# Mutating a helical minibinder against peptide deformylase

A cysteine marks this site, one that helps hold the catalytic metal of peptide deformylase. Our target is that enzyme from a Candidatus Acetothermia bacterium, and our binder is a 64-residue miniprotein with two helices and a short tail.

Target sequence: MEIRKYGDAILRRKALPIKNIGGTEPWNDGEVQEIVELMVEAMLRADGVGIAAPQIGIAKRVIILNLPDRLHAIVNPEIVWASEDEEPAFEGCLSIPAVRAEIIRKRAVKVKGFDLQGQELIIDAEGDVARVVQHEIDHLDGILFIDYLSKAKRTSLLKEYYRKLNQKELPREKL

Starting binder: SDEEEEREFERLMRAKAANYEEFLDALYPERGGEARRRFERLLRRMQRAEARFIRRWMRRDYDA

Here is the predicted structure of the unmutated complex.
């Protein structure tokens, strides 16, 4: 599956939850398994640290975090607490390749969801991990990182993106 | 220090490899299926690039 790029309507849709999670053995009835397979392959080909299912054209609430110490799949993730402290850092998105911007995120978040075995999980994330998970959950709500920029900065960033796209300067998938 | 960074790098490599096994078992609890074997091959491809990936993470040179 190819990664959907900026301008694709799927990136603006609100994704639907996975139903019946934790219902049967195995709990995921094959739907989550298939979604996760496709997401991991797409993320690997693009060298991403995370991906959300809408980025491969699937309007379902599934995210993958490719962290240094673990590959993490989270079904129906929800931020249930966030720190008041915030931190700026540069972000990029697989759906808007070759451009980056400084984005302010919550420094720490608590995320609830379900693991691949259908068990409820709670993740306390800080720093870069918190940033990535906030980015991926935003995709499930049709929110892109450029939405946090001023109109002027967003316009400038998108001009750079389209220039690179038209000149074929975008990164190629490695697989 | 350089030694501390190298030890952290090696720790991350070992943790990630162990996690790939857990991930595979969580996604495919039953053995012998073609889907399991196909995904295992995908994870091995990820493992071959793992050192480069971890270095990019440590430099904050990543996209989501």
């Amino acid at each position: 599956m190819e990664i959907r790029k900026y301008g694709d309507a799927i990136l603006r849709r609100k994704a639907l939850p996975i139903k019946n999670i934790g219902g049967t053995e195995p709990w995921n009835d094959g739907e989550v398994q298939e979604i996760v397979e496709l997401m991991v392959e797409a993320m690997l080909r693009a060298d991403g640290v995370g991906i959300a299912a809408p980025q491969i054209g699937i309007a379902k609430r599934v995210i993958i975090l490719n962290l240094p110490d673990r590959l993490h799949a989270i079904v129906n993730p929800e931020i249930v607490w966030a720190s008041e402290d915030e931190e700026p850092a540069f972000e990029g998105c697989l759906s808007i390749p070759a451009v980056r911007a400084e984005i302010i995120r919550k420094r720490a978040v608590k995320v609830k969801g379900f693991d691949l075995q259908g068990q409820e999980l709670i993740i306390d994330a800080e720093g870069d991990v918190a940033r990535v998970v906030q980015h991926e959950i935003d995709h499930l709500d049709g929110i892109l990182f450029i939405d946090y920029l001023s109109k002027a900065k967003r316009t400038s960033l998108l001009k750079e993106y389209y220039r690179k796209l038209n000149q074929k300067e975008l990164p190629r998938e490695k697989l | 220090s350089d030694e501390e960074e190298e030890r952290e790098f090696e720790r991350l490599m070992r943790a990630k490899a162990a996690n790939y096994e857990e991930f595979l078992d969580a996604l495919y609890p039953e053995r012998g299926g073609e889907a399991r074997r196909r995904f295992e091959r995908l994870l091995r491809r990820m493992q071959r690039a793992e050192a480069r990936f971890i270095r990019r993470w440590m430099r904050r040179d990543y996209d989501a």

The cysteine is target C93. The binder's tail lies near it, while the helices cover the target loop around P68 and the target helix bearing E37. Every structure is computed rather than measured, and every verdict on binding is a prediction from a modeled interface.

Mutations always belong to the binder. Each trial is compared with the working design, the best so far, initially the starting binder.

## Trial 1: K16→I, F23→M, A64→K

Binder K16 hydrogen-bonds to target N66 and L67, F23 rests against target V36, L71, A73 and L116, and A64 makes backbone hydrogen bonds to target G92, L94 and H135.

Predicted affinity is far lower, and the mutations are dropped. The variant cannot be placed reliably, so its contacts are unknown. Three separate attachment points change together, and none can be singled out.

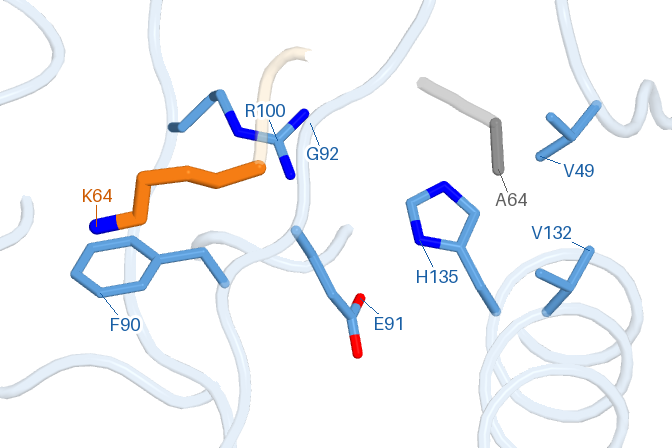
A64→K, laid onto the earlier pose near target G92, R100 and H135, with the old side chain gray, the new one orange and target residues blue. Each close-up shows one of several predicted models, with close polar atoms joined by dashes; some don't hold up in repeat predictions, and the text doesn't count them.

## Trial 2: F53→Y

Binder F53, on the second helix, lies against target V49 and N66.

The variant underperforms in silico and is set aside. Tyrosine keeps N66 and hydrogen-bonds to the backbone of target G48, but leaves V49. The new bond probably fails to repay the lost nonpolar contact and the cost of taking a hydroxyl out of water.

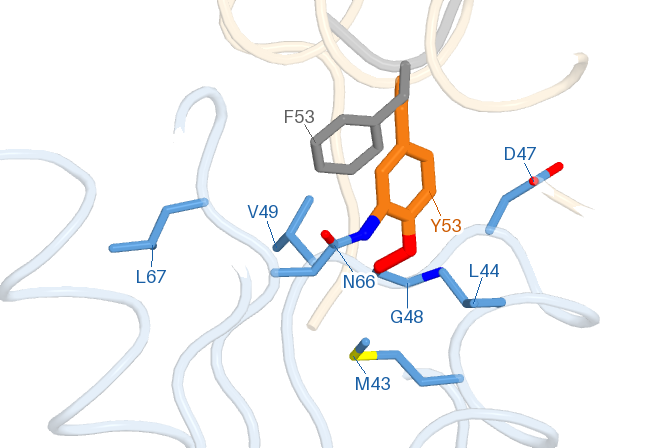
F53→Y among target G48, V49 and N66.

## Trial 3: W57→I, Y62→N, D63→V

Binder W57 spans target V49, L67, P68, D128, V129 and V132. In the tail, Y62 hydrogen-bonds to target D128, and D63 pairs with target R100.

Computed binding is about the same, so the working design stays. I57 reaches only P68, N62 and V63 have no lasting contacts, and the binder shifts position. These losses do not explain the tie.

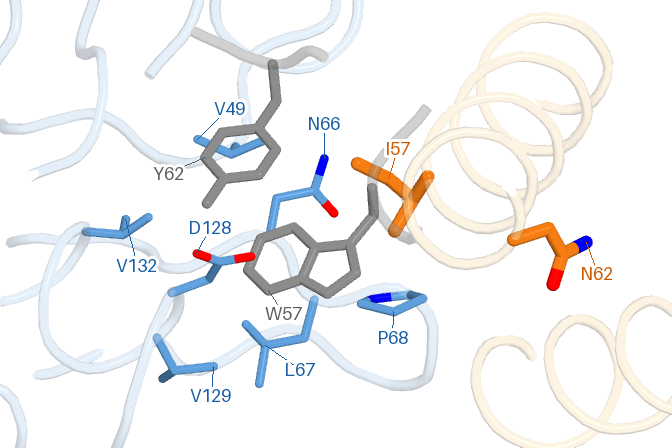
W57→I and Y62→N near target V49, P68 and D128.

## Trial 4: N19→R, F23→Y, Y62→F

Binder N19 touches target R70 and hydrogen-bonds to the backbone of target L71. F23 occupies its nonpolar patch, and Y62 bonds to target D128.

The calculation disfavors this set, which is discarded. R19 loses the hydrogen bond and brings positive charge beside R70, while Y23 retains only L71. F62 gains target V132 but cannot hydrogen-bond to D128. Any of these could contribute.

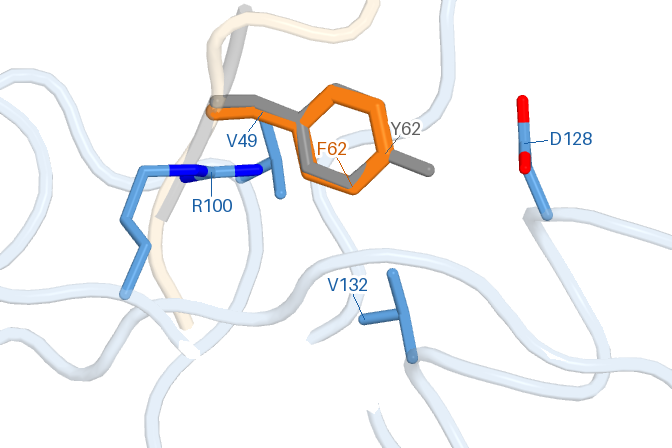
Y62→F beside target V49, R100, D128 and V132.

## Trial 5: L27→I, F39→G, L42→F

Binder L27 touches target Q33, V36 and L116. F39 covers target E37 and V40, and L42 meets target V40, E41 and L44.

Computed binding goes down sharply, and nothing is kept. I27 only grazes its partners, G39 has no stable contact, and F42 loses V40. The likely cause is poorer coverage of the target helix, perhaps compounded by glycine loosening the binder's own helix.

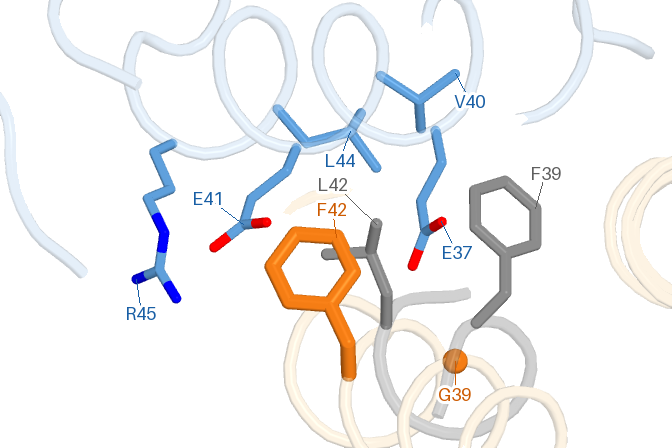
L42→F and F39→G opposite target E37, V40, E41 and L44.

## Trial 6: N19→S, A49→R

Binder N19 sits by target R70 and L71, while binder A49 has no persistent partner.

This pair outperforms in silico and enters the working design. Serine preserves the asparagine's contacts. R49 reaches target L44 and K174 and hydrogen-bonds to the backbone of target L175. Added reach is a plausible benefit, but neither mutation is tested alone.

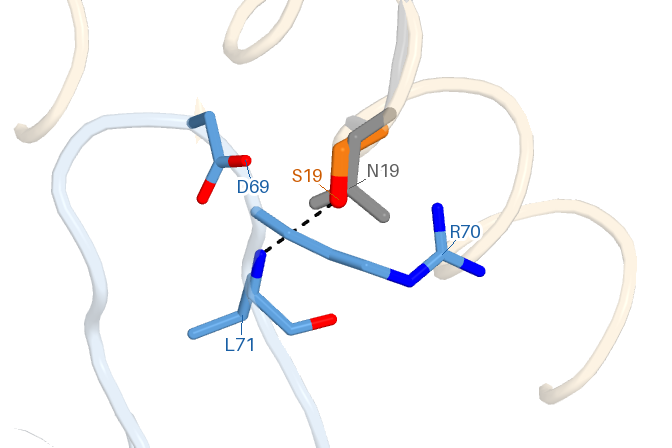
N19→S beside target D69, R70 and L71.

## Trial 7: Y28→F, R49→G

Binder Y28, between the helices, touches target Q33 and hydrogen-bonds to target E37. R49 has the contacts just described.

Predicted affinity holds roughly level, and the working design stands. F28 keeps only Q33, and G49 loses its partners, while binder K16 gains a backbone hydrogen bond to target D69. The tie casts doubt on arginine as the source of the previous gain.

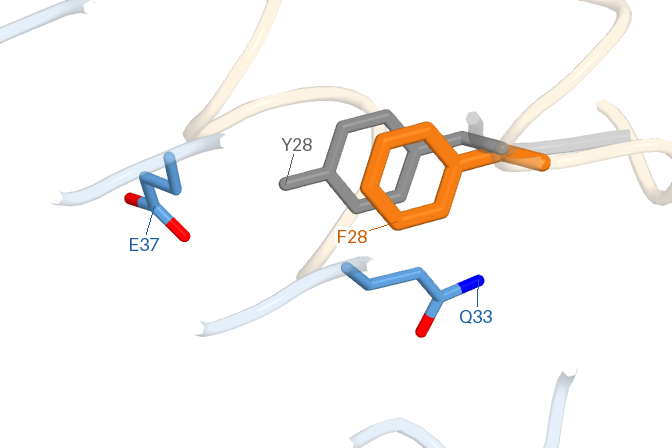
Y28→F near target Q33 and E37.

## Trial 8: F39→M

Binder F39 rests on target E37 and V40.

The calculation has no clear preference, so phenylalanine stays. Methionine covers the same residues, suggesting that a flexible nonpolar side chain serves here as well as a ring.

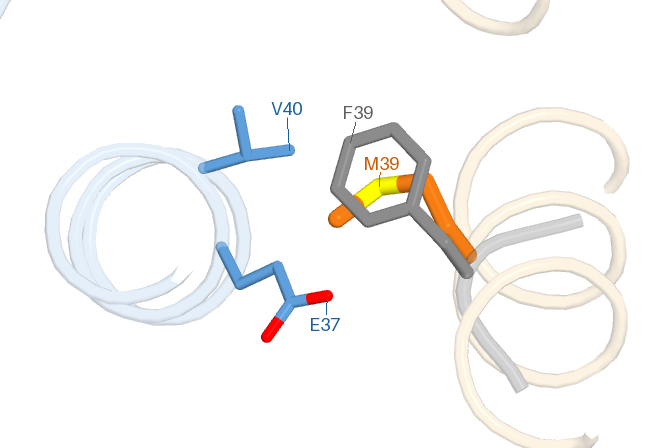
F39→M against target E37 and V40.

## Trial 9: E50→D

Binder E50, on the second helix, has no sustained contact with the target.

Computed binding goes up, and D50 joins the working design. It has no target partner either. Elsewhere, binder K16 gains contacts with target L67 and D69 and binder M46 with target L71, while A64 loses its bond to target G92. The effect may be indirect, and the contacts leave its cause open.

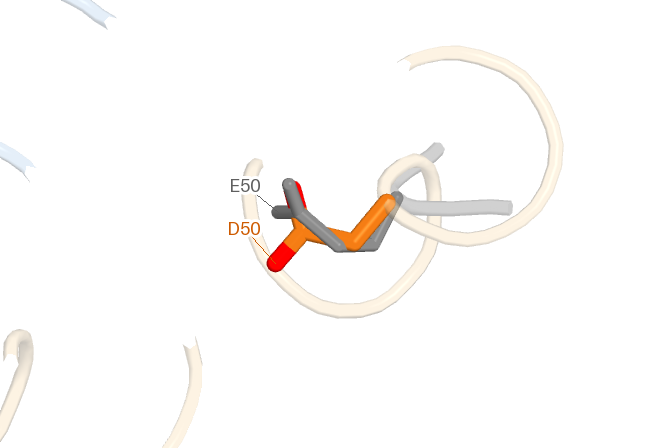
E50→D, with no target residue close enough to draw.

## Trial 10: A15→G, A26→P, D63→R

Binder A15 touches target D69, A26 meets target L116 and Q117, and D63 forms a salt bridge with target R100.

The calculation disfavors the variant, and it is dropped. G15 only brushes D69, while P26 keeps its neighbors. R63 exchanges the salt bridge for a hydrogen bond to the backbone of target A46. Glycine and proline may unsettle the first helix, and arginine may be unwelcome near R100.

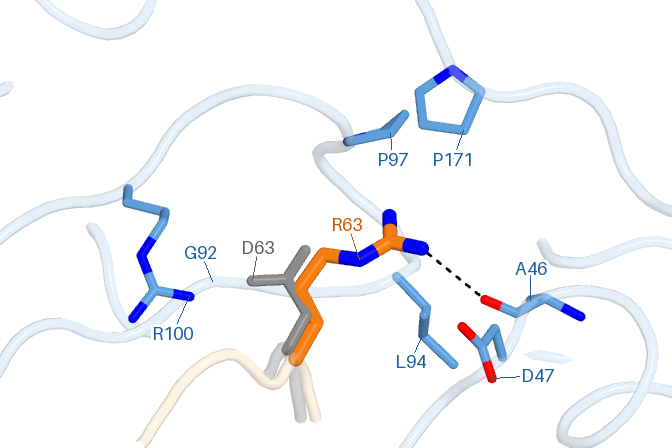
D63→R near target A46, G92 and R100.

## Trial 11: F9→V, F39→M, D63→V

Binder F9 has no regular target partner, and F39 covers target E37 and V40. D63 pairs with target R100 and bonds backbone to backbone with target V49.

Predicted affinity is higher, and all three mutations are carried forward. V9 remains out of contact, and M39 keeps both partners. V63 gives up the salt bridge but retains the backbone bond and nestles against target G92, C93 and L94. That nonpolar contact may help, though this trial cannot assign the credit.

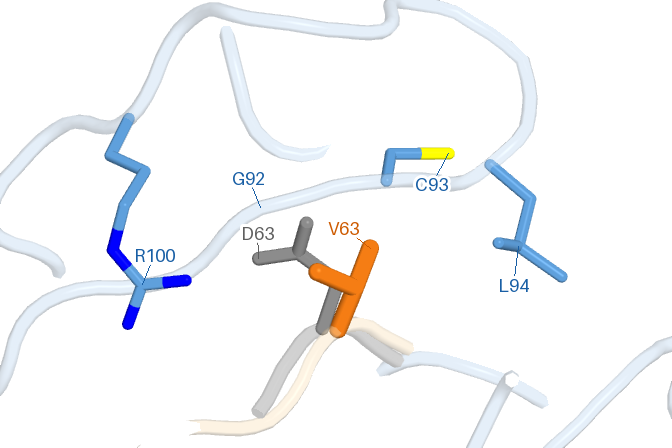
D63→V beside target G92, C93, L94 and R100.

## Trial 12: A35→E

Binder A35 lies just within reach of target E37.

Computed binding hardly moves, and alanine stays. Glutamate also only skims E37, probably too loosely for the like charges to matter.

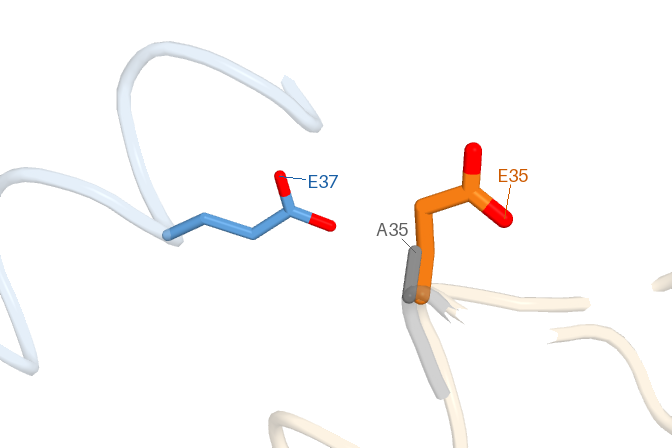
A35→E near target E37.

## Trial 13: K16→Q, R60→A

Binder K16 hydrogen-bonds to target N66, L67 and D69 and lies along target P68 and R70. R60 forms salt bridges with target E87 and D128.

The pair underperforms in silico and is not kept. Q16 touches only P68, and A60 makes just a backbone hydrogen bond to target R100. Losing either polar network could account for the decline.

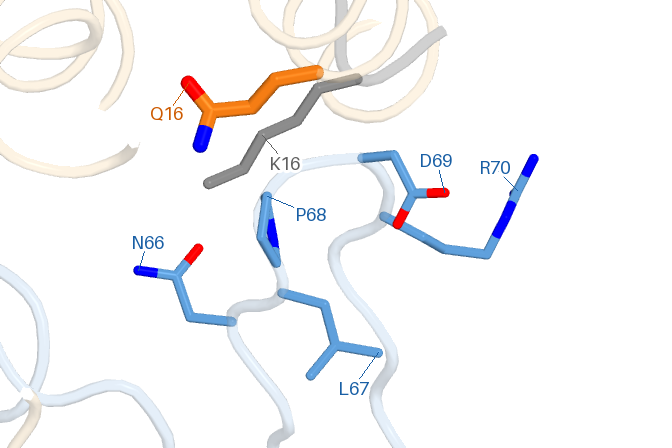
K16→Q at the target loop from N66 to R70.

## Trial 14: R60→S

Binder R60 pairs with target E87 and D128, but also sits near the positive target R131.

Predicted affinity is essentially unchanged, so arginine remains. Serine hydrogen-bonds to D128, and the salt bridges appear dispensable, perhaps because repulsion from R131 offsets them. This shifts suspicion in the previous trial toward K16→Q, although alanine lacks serine's hydroxyl.

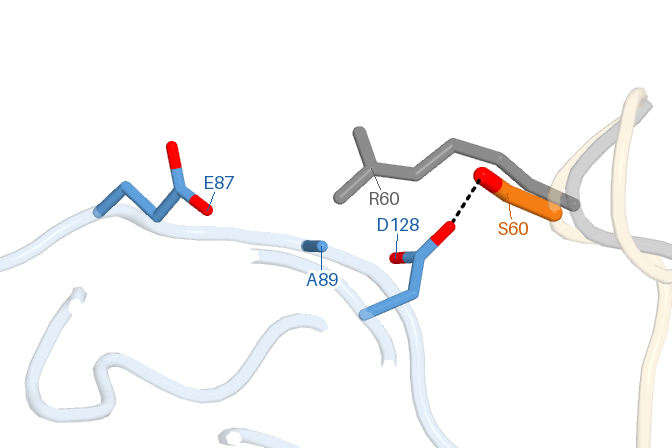
R60→S near target E87, A89 and D128.

## Trial 15: L12→Y, R56→K

Binder L12 leans on target P68 and D69, and R56 forms a salt bridge with target D47.

The variant performs comparably in silico and is not adopted. Tyrosine meets the same residues and lysine keeps the bridge, so both seem to fill the existing roles.

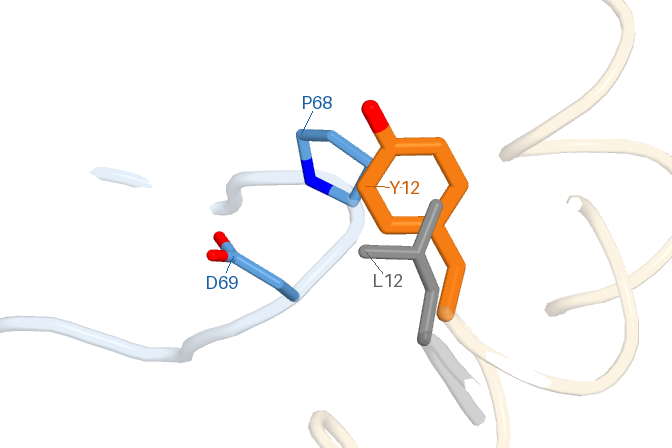
L12→Y against target P68 and D69.

## Trial 16: L43→F, R60→H

Binder L43 makes only glancing contact with target V40 and L71, while R60 pairs with target E87 and D128.

The calculation finds little difference, leaving the working design in place. F43 settles against V40 and L71, and H60 hydrogen-bonds to D128. Fuller contact at position 43 brings no evident gain in this combination.

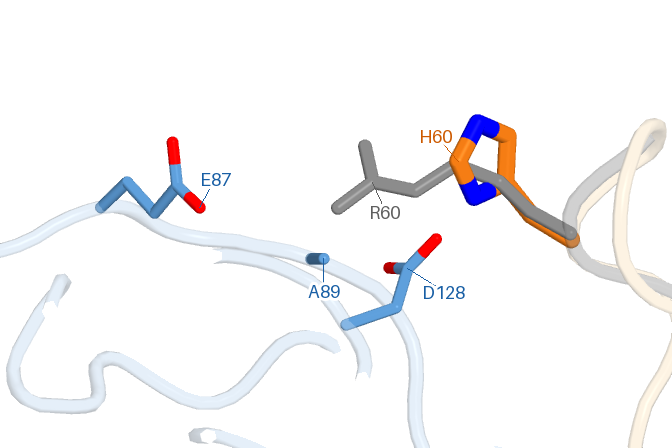
R60→H near target E87, A89 and D128.

## Trial 17: P29→A

Binder P29, in the connecting loop, grazes target N28.

Computed binding stays level, and proline is retained. Alanine has no lasting contact, suggesting that this edge of the interface contributes little.

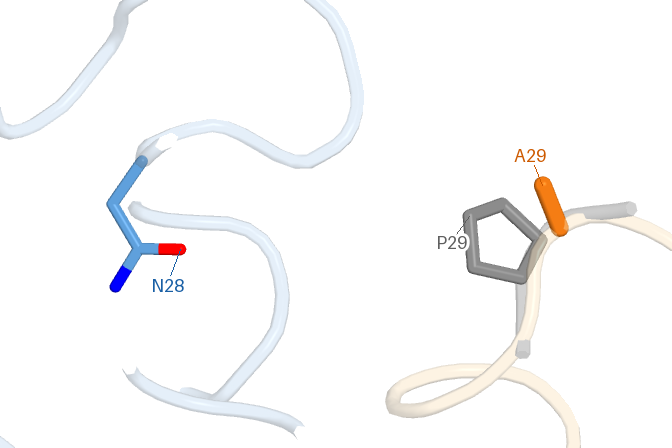
P29→A near target N28.

## Trial 18: S19→N, Y28→F, V63→D

Binder S19 bonds to the backbone of target L71, Y28 bonds to target E37, and V63 lies against target G92, C93 and L94.

Predicted affinity is similar, and the working design is unchanged. N19 keeps the L71 bond, F28 touches E37 without bonding, and D63 regains target R100. Two earlier mutations are reversed without evident cost, so neither can safely be credited with the gains it accompanied.

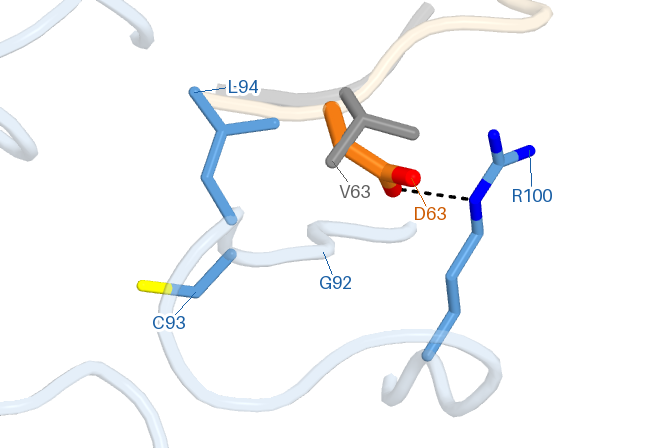
V63→D beside target G92, C93, L94 and R100.

## Trial 19: K16→M, S19→D, I54→V

Binder K16 grips the target loop from N66 to R70, S19 sits by target R70 and L71, and I54 touches target P68.

The calculation strongly disfavors the variant, which is discarded. D19 gains a salt bridge with R70, but M16 retains only P68 and V54 falls out of contact. A weakened hold on this loop is the likely explanation.

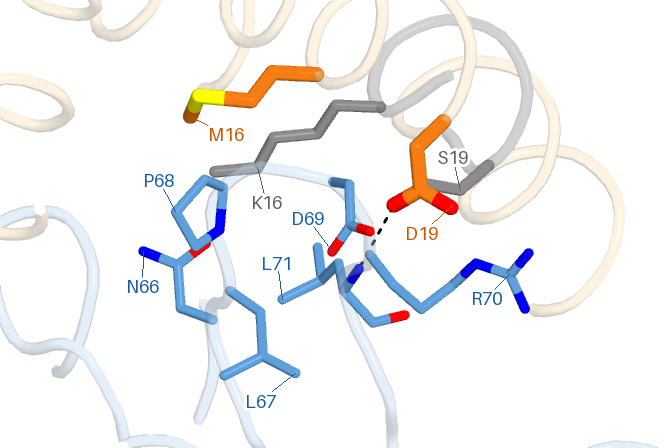
K16→M and S19→D along the target loop from N66 to L71.

## The resulting design

The overall best comes from trial 11 and carries F9→V, N19→S, F39→M, A49→R, E50→D and D63→V. It far outperforms the starting binder in silico, with a confidently modeled interface in which binder R49 now pairs with target D47.

Final binder: SDEEEEREVERLMRAKAASYEEFLDALYPERGGEARRRMERLLRRMQRRDARFIRRWMRRDYVA

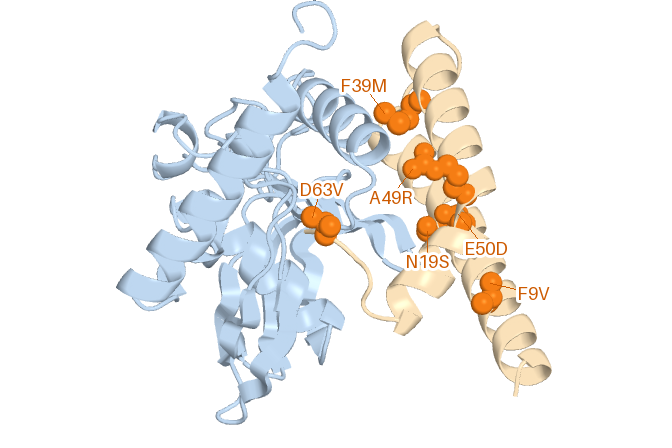
The final complex, with the target pale blue, the binder pale orange and side chains that differ from the start as orange spheres.

## What the predictions favor

At the target loop from N66 to L71, the predictions favor lysine at binder position 16 and a small, neutral hydrogen-bonding residue, serine or asparagine, at 19. Every variant lacking K16 has lower predicted affinity, though each carries other mutations too.

The target surface around V36, V40, L44 and L116 appears to suit nonpolar side chains: binder F23, L27, L42, and phenylalanine or methionine at 39. Against target V49, phenylalanine at binder position 53 is favored over tyrosine in a direct comparison.

Binder W57 and Y62 make broad contacts, but one shifted pose does without them. Position 60 accepts arginine, serine or histidine, all able to engage target D128. Position 63 accepts valine or aspartate, keeping a backbone bond to target V49. Away from the interface, aspartate is favored over glutamate at 50, for reasons the contacts do not reveal.

On the evidence of combined mutations, the predictions argue against glycine or proline at the helical contact positions 15, 26 and 39, and against arginine at 19 or 63, where the target presents arginines of its own.